A nanobody on a putative endonuclease from Bacteroidota, residue by residue

Target, a putative endonuclease from Bacteroidota (the sequence may be one domain of it): MFYVYILYSESLNVYYKGFTSNVEGRLESHLLGKSDFTSKAKDWKLVYTMDFETKRLALVEEKRLKKLNRASIEKIIAK
Binder, the starting nanobody: DVQLQASGGGSVQAGGSLRLSCVASQNSIFSGLSGWYRQVPGSQRERVALIFAGSTFYAGSVEGRFTISRDNAKNSIYLQMNNLKPEDSAVYYCRASYDGAYWGQGTQVTVSS

This is the structural model for those sequences.
């Protein structure tokens, strides 16, 4: 399974969009602020996630989320 | 075949508590995206609580009242439901997404006023 996720940092007021097949490695690193971008804050929280059977489907969704403006992202999260 | 077995439903009065359990027939099934959904007749299943890499997500209607947890040694996830309301009455389904997507058979929760 492949997963798409959005993290939010209140301190930075920023949404981060990511994709992983390695939940325990990759996402946990991001939540702890140990990756290149997410190291800018320590208050990352998960606000959106979805699973996919294929990497291709997950990457299509990740690219879609990365193109959305903030208002559209906030509508997805509110669902 | 991976099987998820949900249990712990029942009838309680408003303000009461229930604890749901979901057991997987194989190891590591709850290591991906896991959670609880609920459905009332005539509606679509809705997300209640999710757990993903030690992070949790809750529907706004249950936040502060419900708690999801995972015990990998027991191949289980749980939903502690406190301060139950009649609106929480539904069939509750556990779901796991790891090497595939799997659903439990559901457990009925009924909250009377």
């Amino acid at each position: 399974m492949f997963y798409v996720y959005i993290l939010y940092s209140e301190s930075l007021n920023v949404y981060y969009k990511g994709f992983t097949s390695n939940v325990e490695g990759r996402l946990e690193s991001h939540l702890l602020g140990k990756s290149d971008f997410t190291s800018k804050a320590k208050d990352w929280k998960l606000v959106y996630t979805m699973d996919f059977e294929t990497k291709r489907l997950a990457l299509v969704e990740e690219k879609r989320l990365k193109k959305l403006n903030r208002a559209s992202i906030e509508k997805i999260i509110a669902k | 075949d991976v099987q998820l077995q949900a249990s712990g439903g029942g009838s309680v009065q408003a303000g009461g508590s229930l604890r749901l359990s979901c057991v997987a027939s194989q190891n590591s099934i709850f290591s991906g995206l896991s959670g609880w959904y609920r459905q009332v007749p005539g509606s679509q299943r809705e997300r209640v609580a999710l757990i993903f890499a030690g992070s949790t997500f809750y529907a706004g209607s249950v936040e502060g009242r419900f708690t999801i947890s995972r015990d990998n040694a027991k191949n289980s996830i749980y939903l502690q439901m406190n301060n139950l309301k009649p609106e929480d009455s539904a069939v509750y389904y556990c779901r796991a997404s790891y090497d595939g997507a799997y659903w439990g058979q559901g457990t009925q929760v009924t909250v009377s006023s």

Residue numbers simply count along each chain as shown, so the nanobody numbers do not follow an antibody numbering scheme. Every structure and every binding effect described here comes out of a computation; none of it is a measurement.

The site on the target combines strand residues, Y3, Y5, L46, T49 and D51 among them, with a neighbouring helix that offers V23 and L27. It is largely nonpolar, with an acidic spot at D51. In the starting nanobody, F52 in CDR2 sits at the centre, against target residues Y3, Y5, V23, L27, L46 and T49. Beside it in CDR2, A53 rests on V23 and L27, and S55 touches L46. From CDR1, L33 lies against Y3, T49 and D51. In CDR3, R95 forms a salt bridge with D51, S97 hydrogen-bonds to D51 and, through its backbone, to Y3, and the backbones of Y98 and target residue M1 are hydrogen-bonded to each other. R47, in the framework, hydrogen-bonds to the backbone of T49. The starting nanobody is the first template, and each variant below is compared with the template current at that point.

The mutation A53->P changes a small CDR2 residue that sits on V23 and L27 of the target helix. A53->P and binding to the target: the predicted direction is downward, and steeply. The template stays as it is. The model finds no placement of this variant that it trusts, so there are no new contacts to read. Proline stiffens the backbone, and this stretch of CDR2 probably needs a shape that proline does not allow.

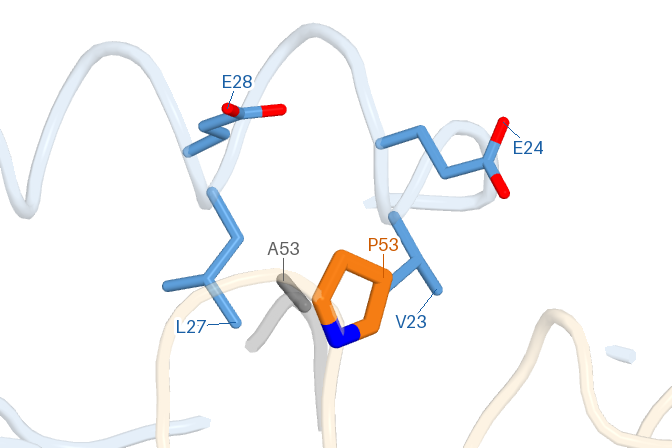
A53->P laid onto the earlier design's pose, with the old side chain in gray, the new one in orange and target residues V23, E24, L27 and E28 in blue. The close-ups each come from a single predicted structure, whose polar contacts are dashed; some don't hold up in repeat predictions, and the text doesn't count them.

R95->K swaps one positively charged CDR3 residue for another. In the template, R95 holds target residue D51 through a salt bridge. Computed against the template, R95->K comes out flat for binding, and the template is kept. K95 makes the same salt bridge with D51, while F57 in CDR2 picks up contacts with L46 and T49. The likely reason for the level result is that the positive charge facing D51 is preserved.

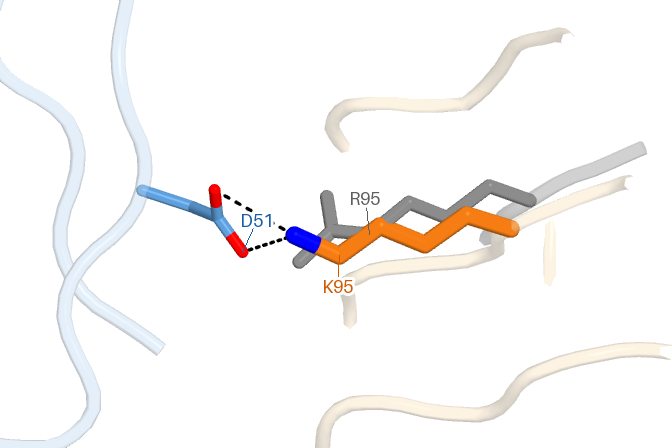
R95->K, with target residue D51.

F57->Y adds a hydroxyl to an aromatic ring in CDR2. F57 has only a glancing contact with target residue V47 in the template. The mutation is predicted to leave the binder's hold on the target much looser, so F57 remains. No reliable arrangement of the complex emerges from the model. The added hydroxyl is the only chemical difference, and it may be poorly placed near a nonpolar residue such as V47, though so slight an original contact does not explain so large a drop.

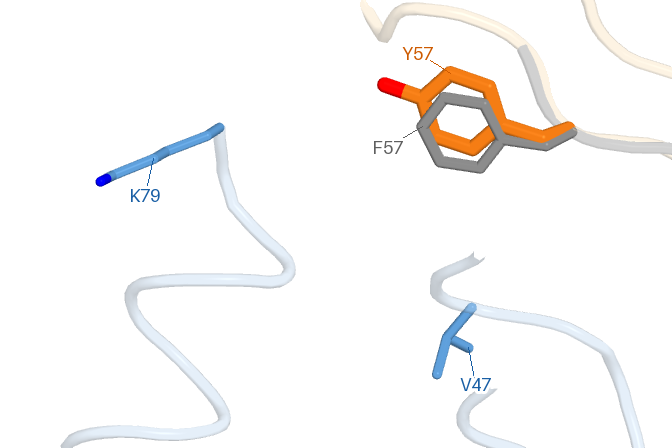
F57->Y laid onto the earlier design's pose, with target residues V47 and K79.

A101->P falls near the end of CDR3, where A101 just grazes target residue M1. If the binder undergoes A101->P, its complex with the target is expected to form far less readily, and the template is unchanged. The modelled complex has no dependable geometry. Since A101 contributes so little contact of its own, the likelier problem is the constraint proline puts on the CDR3 backbone.

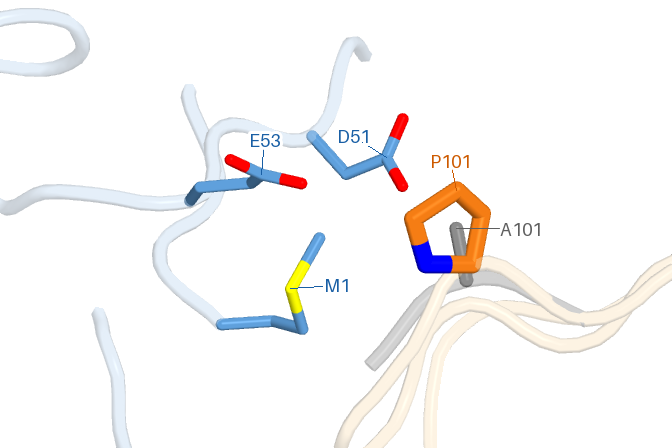
A101->P laid onto the earlier design's pose, with target residues M1, D51 and E53.

L33->V trims a CDR1 side chain that lies against target residues Y3, T49 and D51. L33->V and binding to the target: the predicted direction is sharply downward. L33 is retained. The model cannot place this variant with any confidence. Valine is nonpolar too, but smaller, so it may fill the space beside Y3 and T49 less well; the contacts alone do not account for the size of the fall.

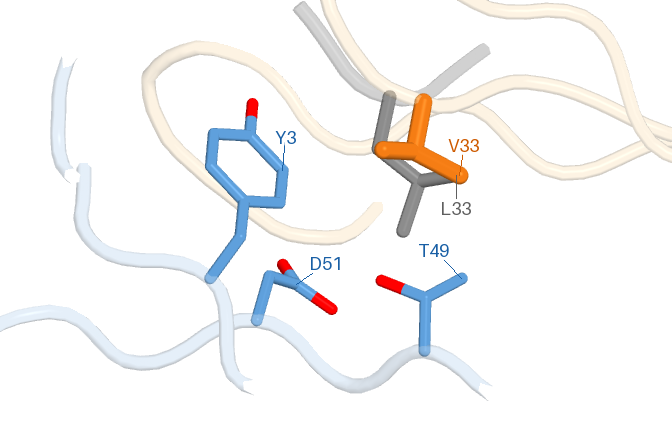
L33->V, with target residues Y3, T49 and D51.

S97->Y puts a large aromatic residue in place of a small CDR3 serine. S97 touches D51 and hydrogen-bonds to it, and its backbone hydrogen-bonds to Y3. Computed against the template, S97->Y is strongly negative for binding and is not carried forward. The complex has no pose worth interpreting. A plausible reason is bulk: a tyrosine needs far more room than a serine tucked against the target.

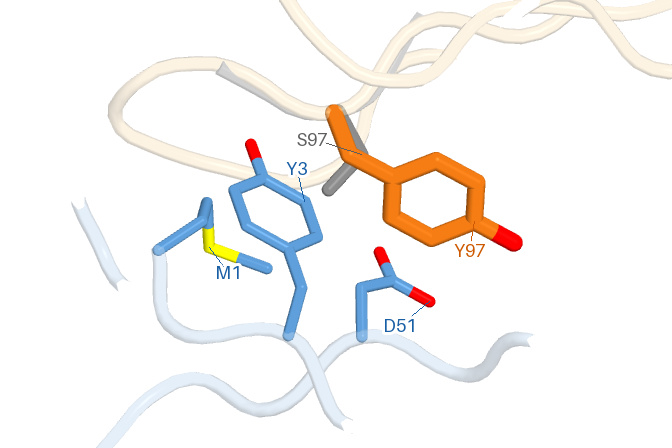
S97->Y laid onto the earlier design's pose, with target residues M1, Y3 and D51.

A101->S returns to the end of CDR3, this time with a small polar residue where A101 brushes M1. The computed hold on the target, relative to the template, is left as it was, and A101 is kept. S101 makes no lasting contact with the target, while F57 gains contacts with L46 and T49. Serine is close to alanine in size, which probably explains why the change is tolerated.

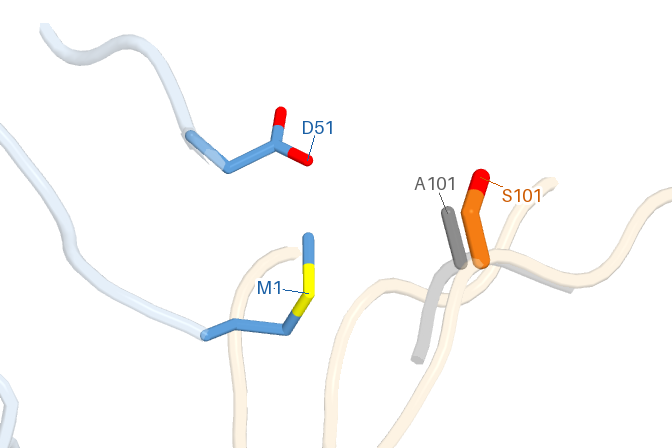
A101->S, with target residues M1 and D51.

F57->L replaces the aromatic ring in CDR2 with a smaller, flexible nonpolar side chain. The starting point is again the slight touch of F57 on V47. If the binder undergoes F57->L, its complex with the target is predicted to form more readily, by a clear margin. This variant becomes the template. L57 now lies against target residues L46, V47 and Y48. Leucine is nonpolar and probably suits the neighbouring L46 and V47.

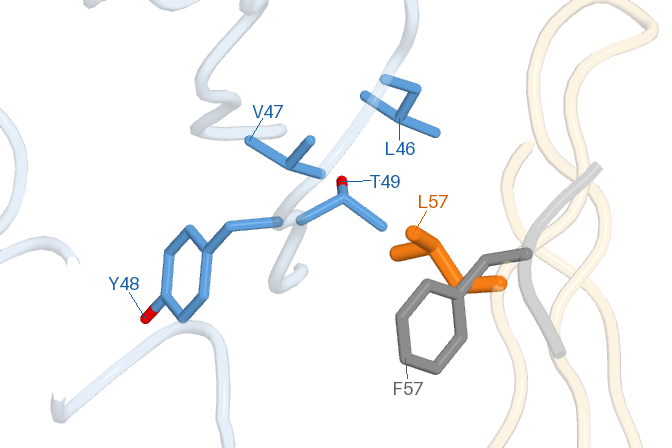
F57->L, with target residues L46, V47, Y48 and T49.

L57->R tests a long, positively charged side chain at that same position, where the leucine covers L46, V47 and Y48. L57->R and binding to the target: the predicted direction is steeply downward. L57 stays in the template. The model offers no settled view of the complex. Burying a charge against nonpolar residues such as L46 and V47 is costly, and that is the likely objection to arginine.

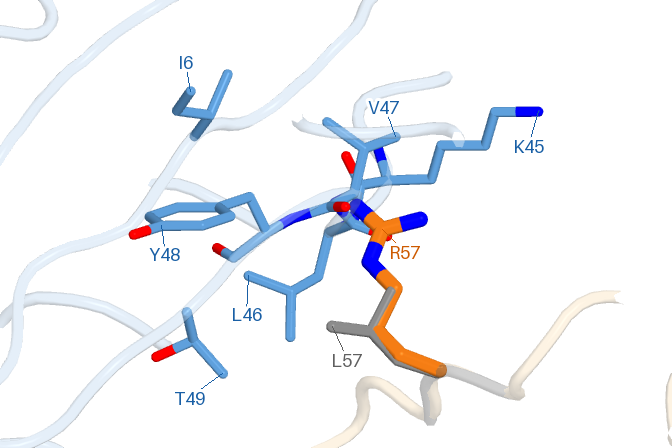
L57->R laid onto the earlier design's pose, with target residues I6, K45, L46, V47, Y48 and T49.

S97->Y is tried again, now on the template that carries L57. S97 still hydrogen-bonds to D51 and, through its backbone, to Y3. Computed against this template, S97->Y is again strongly negative for binding, so S97 is kept. Once more there is no pose to rely on. The change at position 57 has not made tyrosine acceptable here, which fits the idea that the space around S97 is tight.

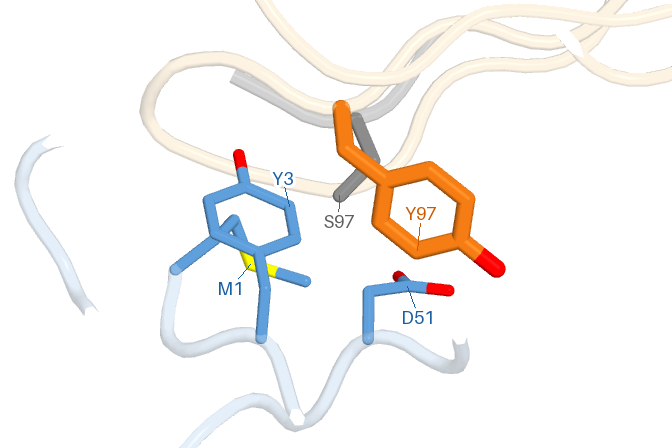
S97->Y laid onto the earlier design's pose of the L57 template, with target residues M1, Y3 and D51.

S55->F exchanges a small polar CDR2 residue for a large aromatic one. In the template, S55 touches only L46 on the target. The mutation is predicted to leave the binder's hold on the target clearly tighter, and F55 joins L57 in the template. F55 reaches L7, L32, W44, K45 and L46. Around it, F52 gains L31 but gives up V23 and T49, A53 gains E28 and L31, and L33 lets go of M50. The probable benefit is the broad nonpolar surface that phenylalanine lays over residues such as L7, W44 and L46.

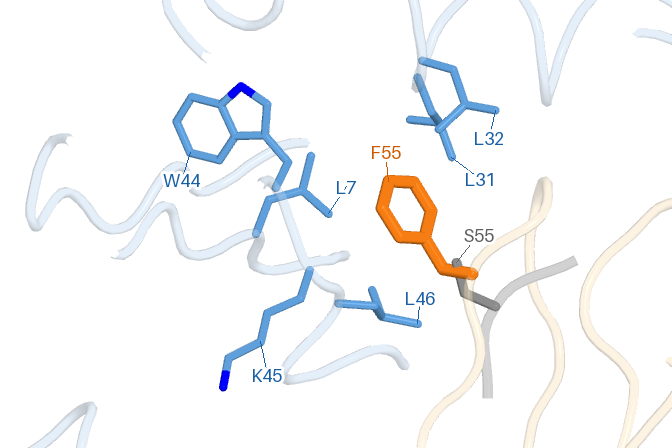
S55->F, with target residues L7, L31, L32, W44, K45 and L46.

F52->Y adds a hydroxyl at the centre of the CDR2 contact. In the current template, F52 sits among target residues Y3, Y5, L27, L31 and L46. If the binder undergoes F52->Y, its complex with the target is expected to form much less readily, and F52 is retained. The model does not commit to any placement. The ring is unchanged in kind, so the likely cost is a polar group brought into a mostly nonpolar pocket.

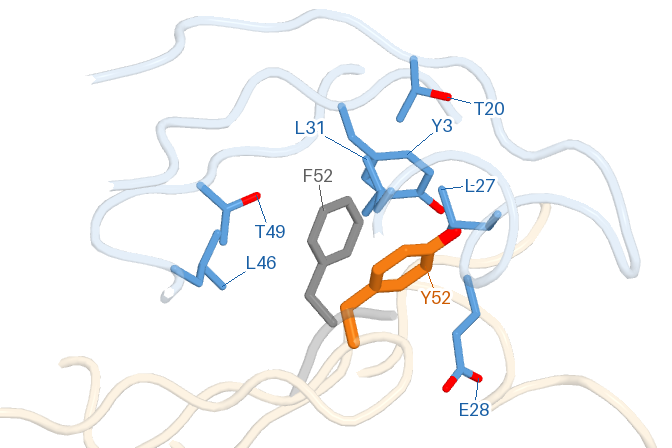
F52->Y laid onto the earlier design's pose, with target residues Y3, T20, L27, E28, L31, L46 and T49.

L57->Y brings tyrosine back to position 57, now with F55 alongside. The leucine it replaces covers L46, V47 and Y48. L57->Y and binding to the target: the predicted direction is downward, and the template does not change. Y57 still meets L46 and V47 but loses Y48. The larger, more polar side chain is probably a poorer match for this nonpolar edge than leucine.

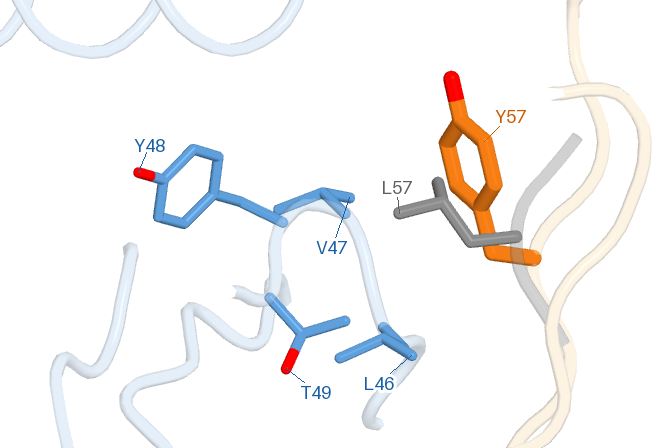
L57->Y, with target residues L46, V47, Y48 and T49.

A53->G removes the last of the side chain at a CDR2 position where alanine touches L27, E28 and L31 on the target helix. Computed against the template, A53->G is positive for binding, and plainly so. G53 enters the template beside F55 and L57. G53 itself only skims V23, L27 and L31. The larger changes are in its neighbours: S31 in CDR1 now hydrogen-bonds to E24, and F52 regains V23 and T49 while leaving L31. F55 loses L32, and Y98 loses N22. The smaller residue probably gives the surrounding loops room to settle closer to the helix.

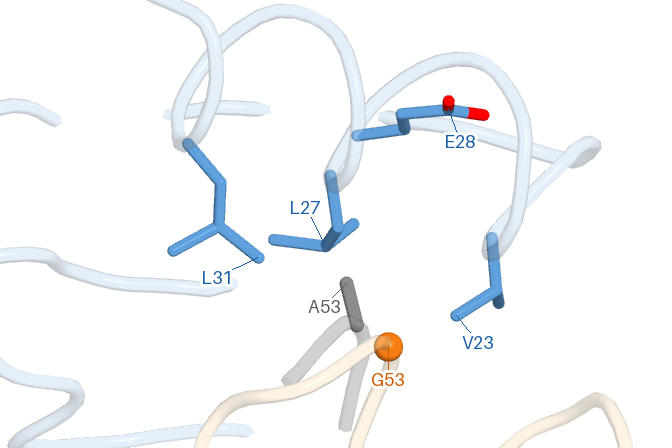
A53->G, with target residues V23, L27, E28 and L31.

G53->V places a branched nonpolar side chain where glycine barely meets V23, L27 and L31. The predicted effect is a looser hold on the target than the template has, and G53 remains. V53 gains direct contact with L27, E28, L31 and L32, F52 takes up L31 again, and Y98 returns to N22. In exchange, S31 loses its hydrogen bond to E24, and F52 loses V23 and T49. The added bulk probably pushes the neighbours out of the arrangement that glycine allows.

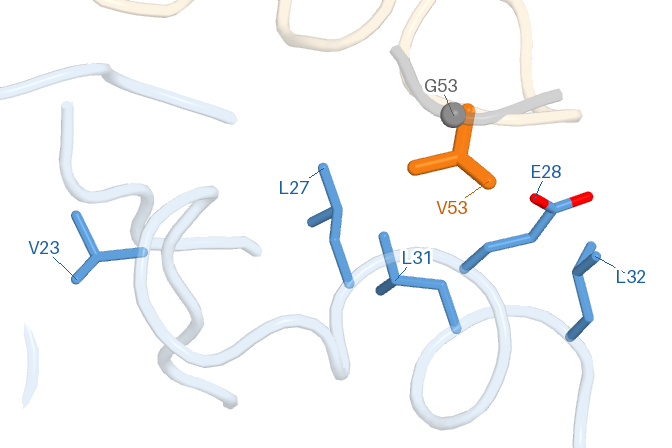
G53->V, with target residues V23, L27, E28, L31 and L32.

L33->V is repeated in the new setting, where L33 still lies against Y3, T49 and D51. If the binder undergoes L33->V, its complex with the target is predicted to form less readily, and L33 is kept. This time the model does give a pose. V33 keeps Y3 and D51 but no longer reaches T49, and a hydrogen bond from S97 to Y3 disappears. The shorter side chain is the likely cause, as it leaves part of the surface uncovered.

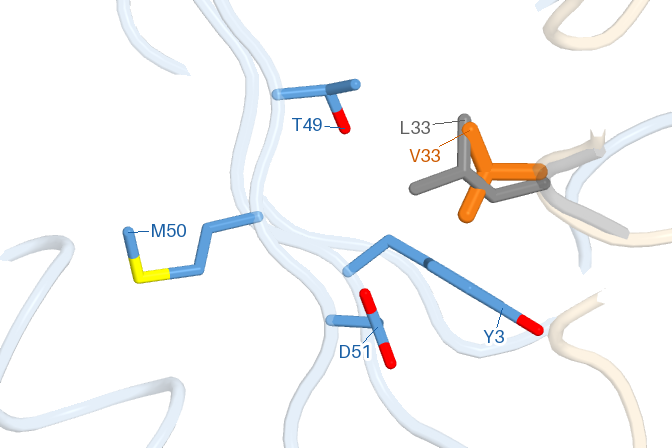
L33->V on the template carrying G53, F55 and L57, with target residues Y3, T49, M50 and D51.

G53->I tries a still larger nonpolar residue at the position where glycine only skims V23, L27 and L31. G53->I and binding to the target: the predicted direction is downward, so glycine stays. I53 covers L27 and E28, and Y98 gains both packing and a backbone hydrogen bond to N22. Yet S31 again loses its hydrogen bond to E24, and F52 again loses V23 and T49. The likely reason is size, as with valine: the side chain earns contacts of its own while displacing its neighbours'.

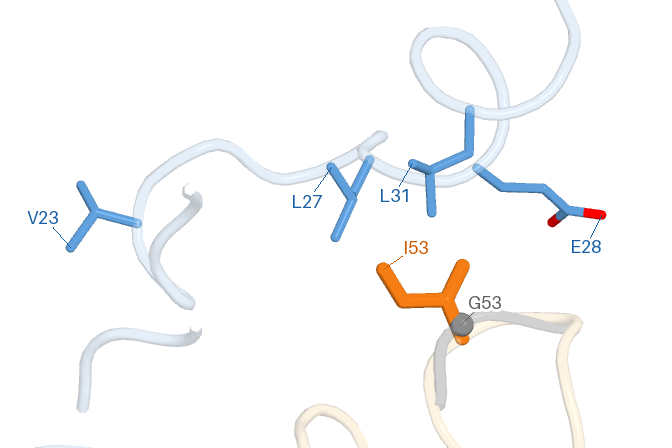
G53->I, with target residues V23, L27, E28 and L31.

S31->K puts a long, positively charged residue in CDR1, where S31 touches target residue E24 and hydrogen-bonds to it. Computed against the template, S31->K is flat for binding, and S31 is kept. K31 still lies against E24 but without the hydrogen bond, and one from S97 to Y3 is lost as well. Attraction between lysine and the negatively charged glutamate may offset those losses.

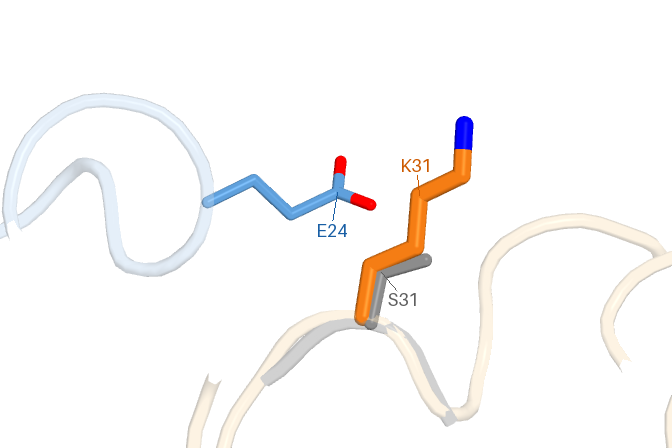
S31->K, with target residue E24.

G53->H introduces a polar, ring-bearing side chain at the glycine that grazes V23, L27 and L31. The mutation is predicted to leave the hold on the target looser than in the template, so G53 is retained. H53 rests on L27, and Y98 regains N22. The same losses follow as with valine and isoleucine: the S31 hydrogen bond to E24, and the contacts of F52 with V23 and T49. Because polar and nonpolar side chains share this result, size is the more likely problem.

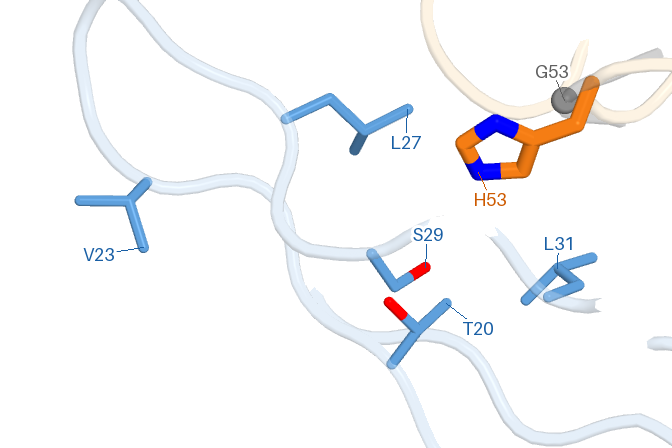
G53->H, with target residues T20, V23, L27, S29 and L31.

The best design is therefore the template carrying A53->G, S55->F and F57->L. It is predicted to bind far better than the starting nanobody, and its modelled interface is a confident one.

Best design: DVQLQASGGGSVQAGGSLRLSCVASQNSIFSGLSGWYRQVPGSQRERVALIFGGFTLYAGSVEGRFTISRDNAKNSIYLQMNNLKPEDSAVYYCRASYDGAYWGQGTQVTVSS

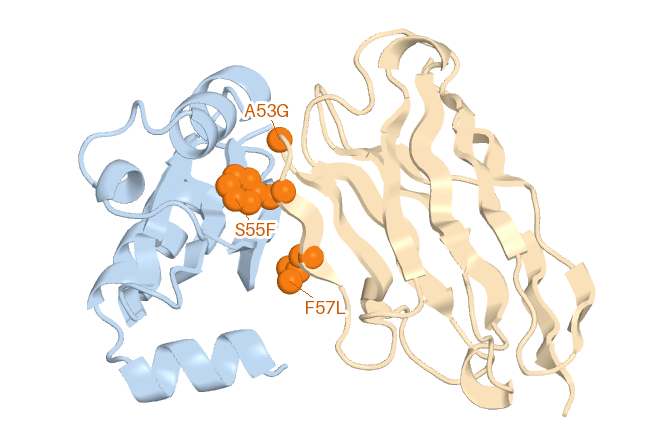
The whole final complex, with the target in pale blue, the binder in pale orange and the side chains that differ from the start shown as orange spheres.

Taken together, the predictions favor a nonpolar CDR2 surface flanked by precise polar contacts. At the centre, F52 spans Y3, Y5, V23, L27, L46 and T49, and it should stay phenylalanine, since even an added hydroxyl is predicted to be very costly. Position 55 favors a large aromatic: F55 covers L7, L27, H30, L31, W44, K45 and L46 in the final design, although only serine and phenylalanine have been compared there. Position 57 favors leucine against L46 and V47. Tyrosine does worse there in both settings, and arginine does far worse.

Position 53 is best left as glycine. Its value seems to lie in what it permits, namely the S31 hydrogen bond to E24 and the full reach of F52. Valine, isoleucine and histidine all lose both, and proline fares badly on the starting design. More contact from the residue itself is no guide here.

In CDR1, L33 should keep its full length against Y3, T49 and D51, because valine is worse in both settings. Position 31 accepts either serine or lysine opposite E24. In CDR3, position 95 needs a positive charge for D51, and arginine and lysine serve about equally. S97 should stay small and able to hydrogen-bond with Y3 and D51; tyrosine fails there twice in the predictions. Position 101 tolerates alanine or serine but not proline. The backbone pairing of Y98 with M1 persists in the final design, though no mutation tests it.

The things to avoid are proline in these loops at positions 53 and 101, charge at position 57, added hydroxyls on the CDR2 aromatics, and bulk at positions 53 and 97. How far each of the three retained mutations depends on the others remains open, because each was tested only on the template of its moment.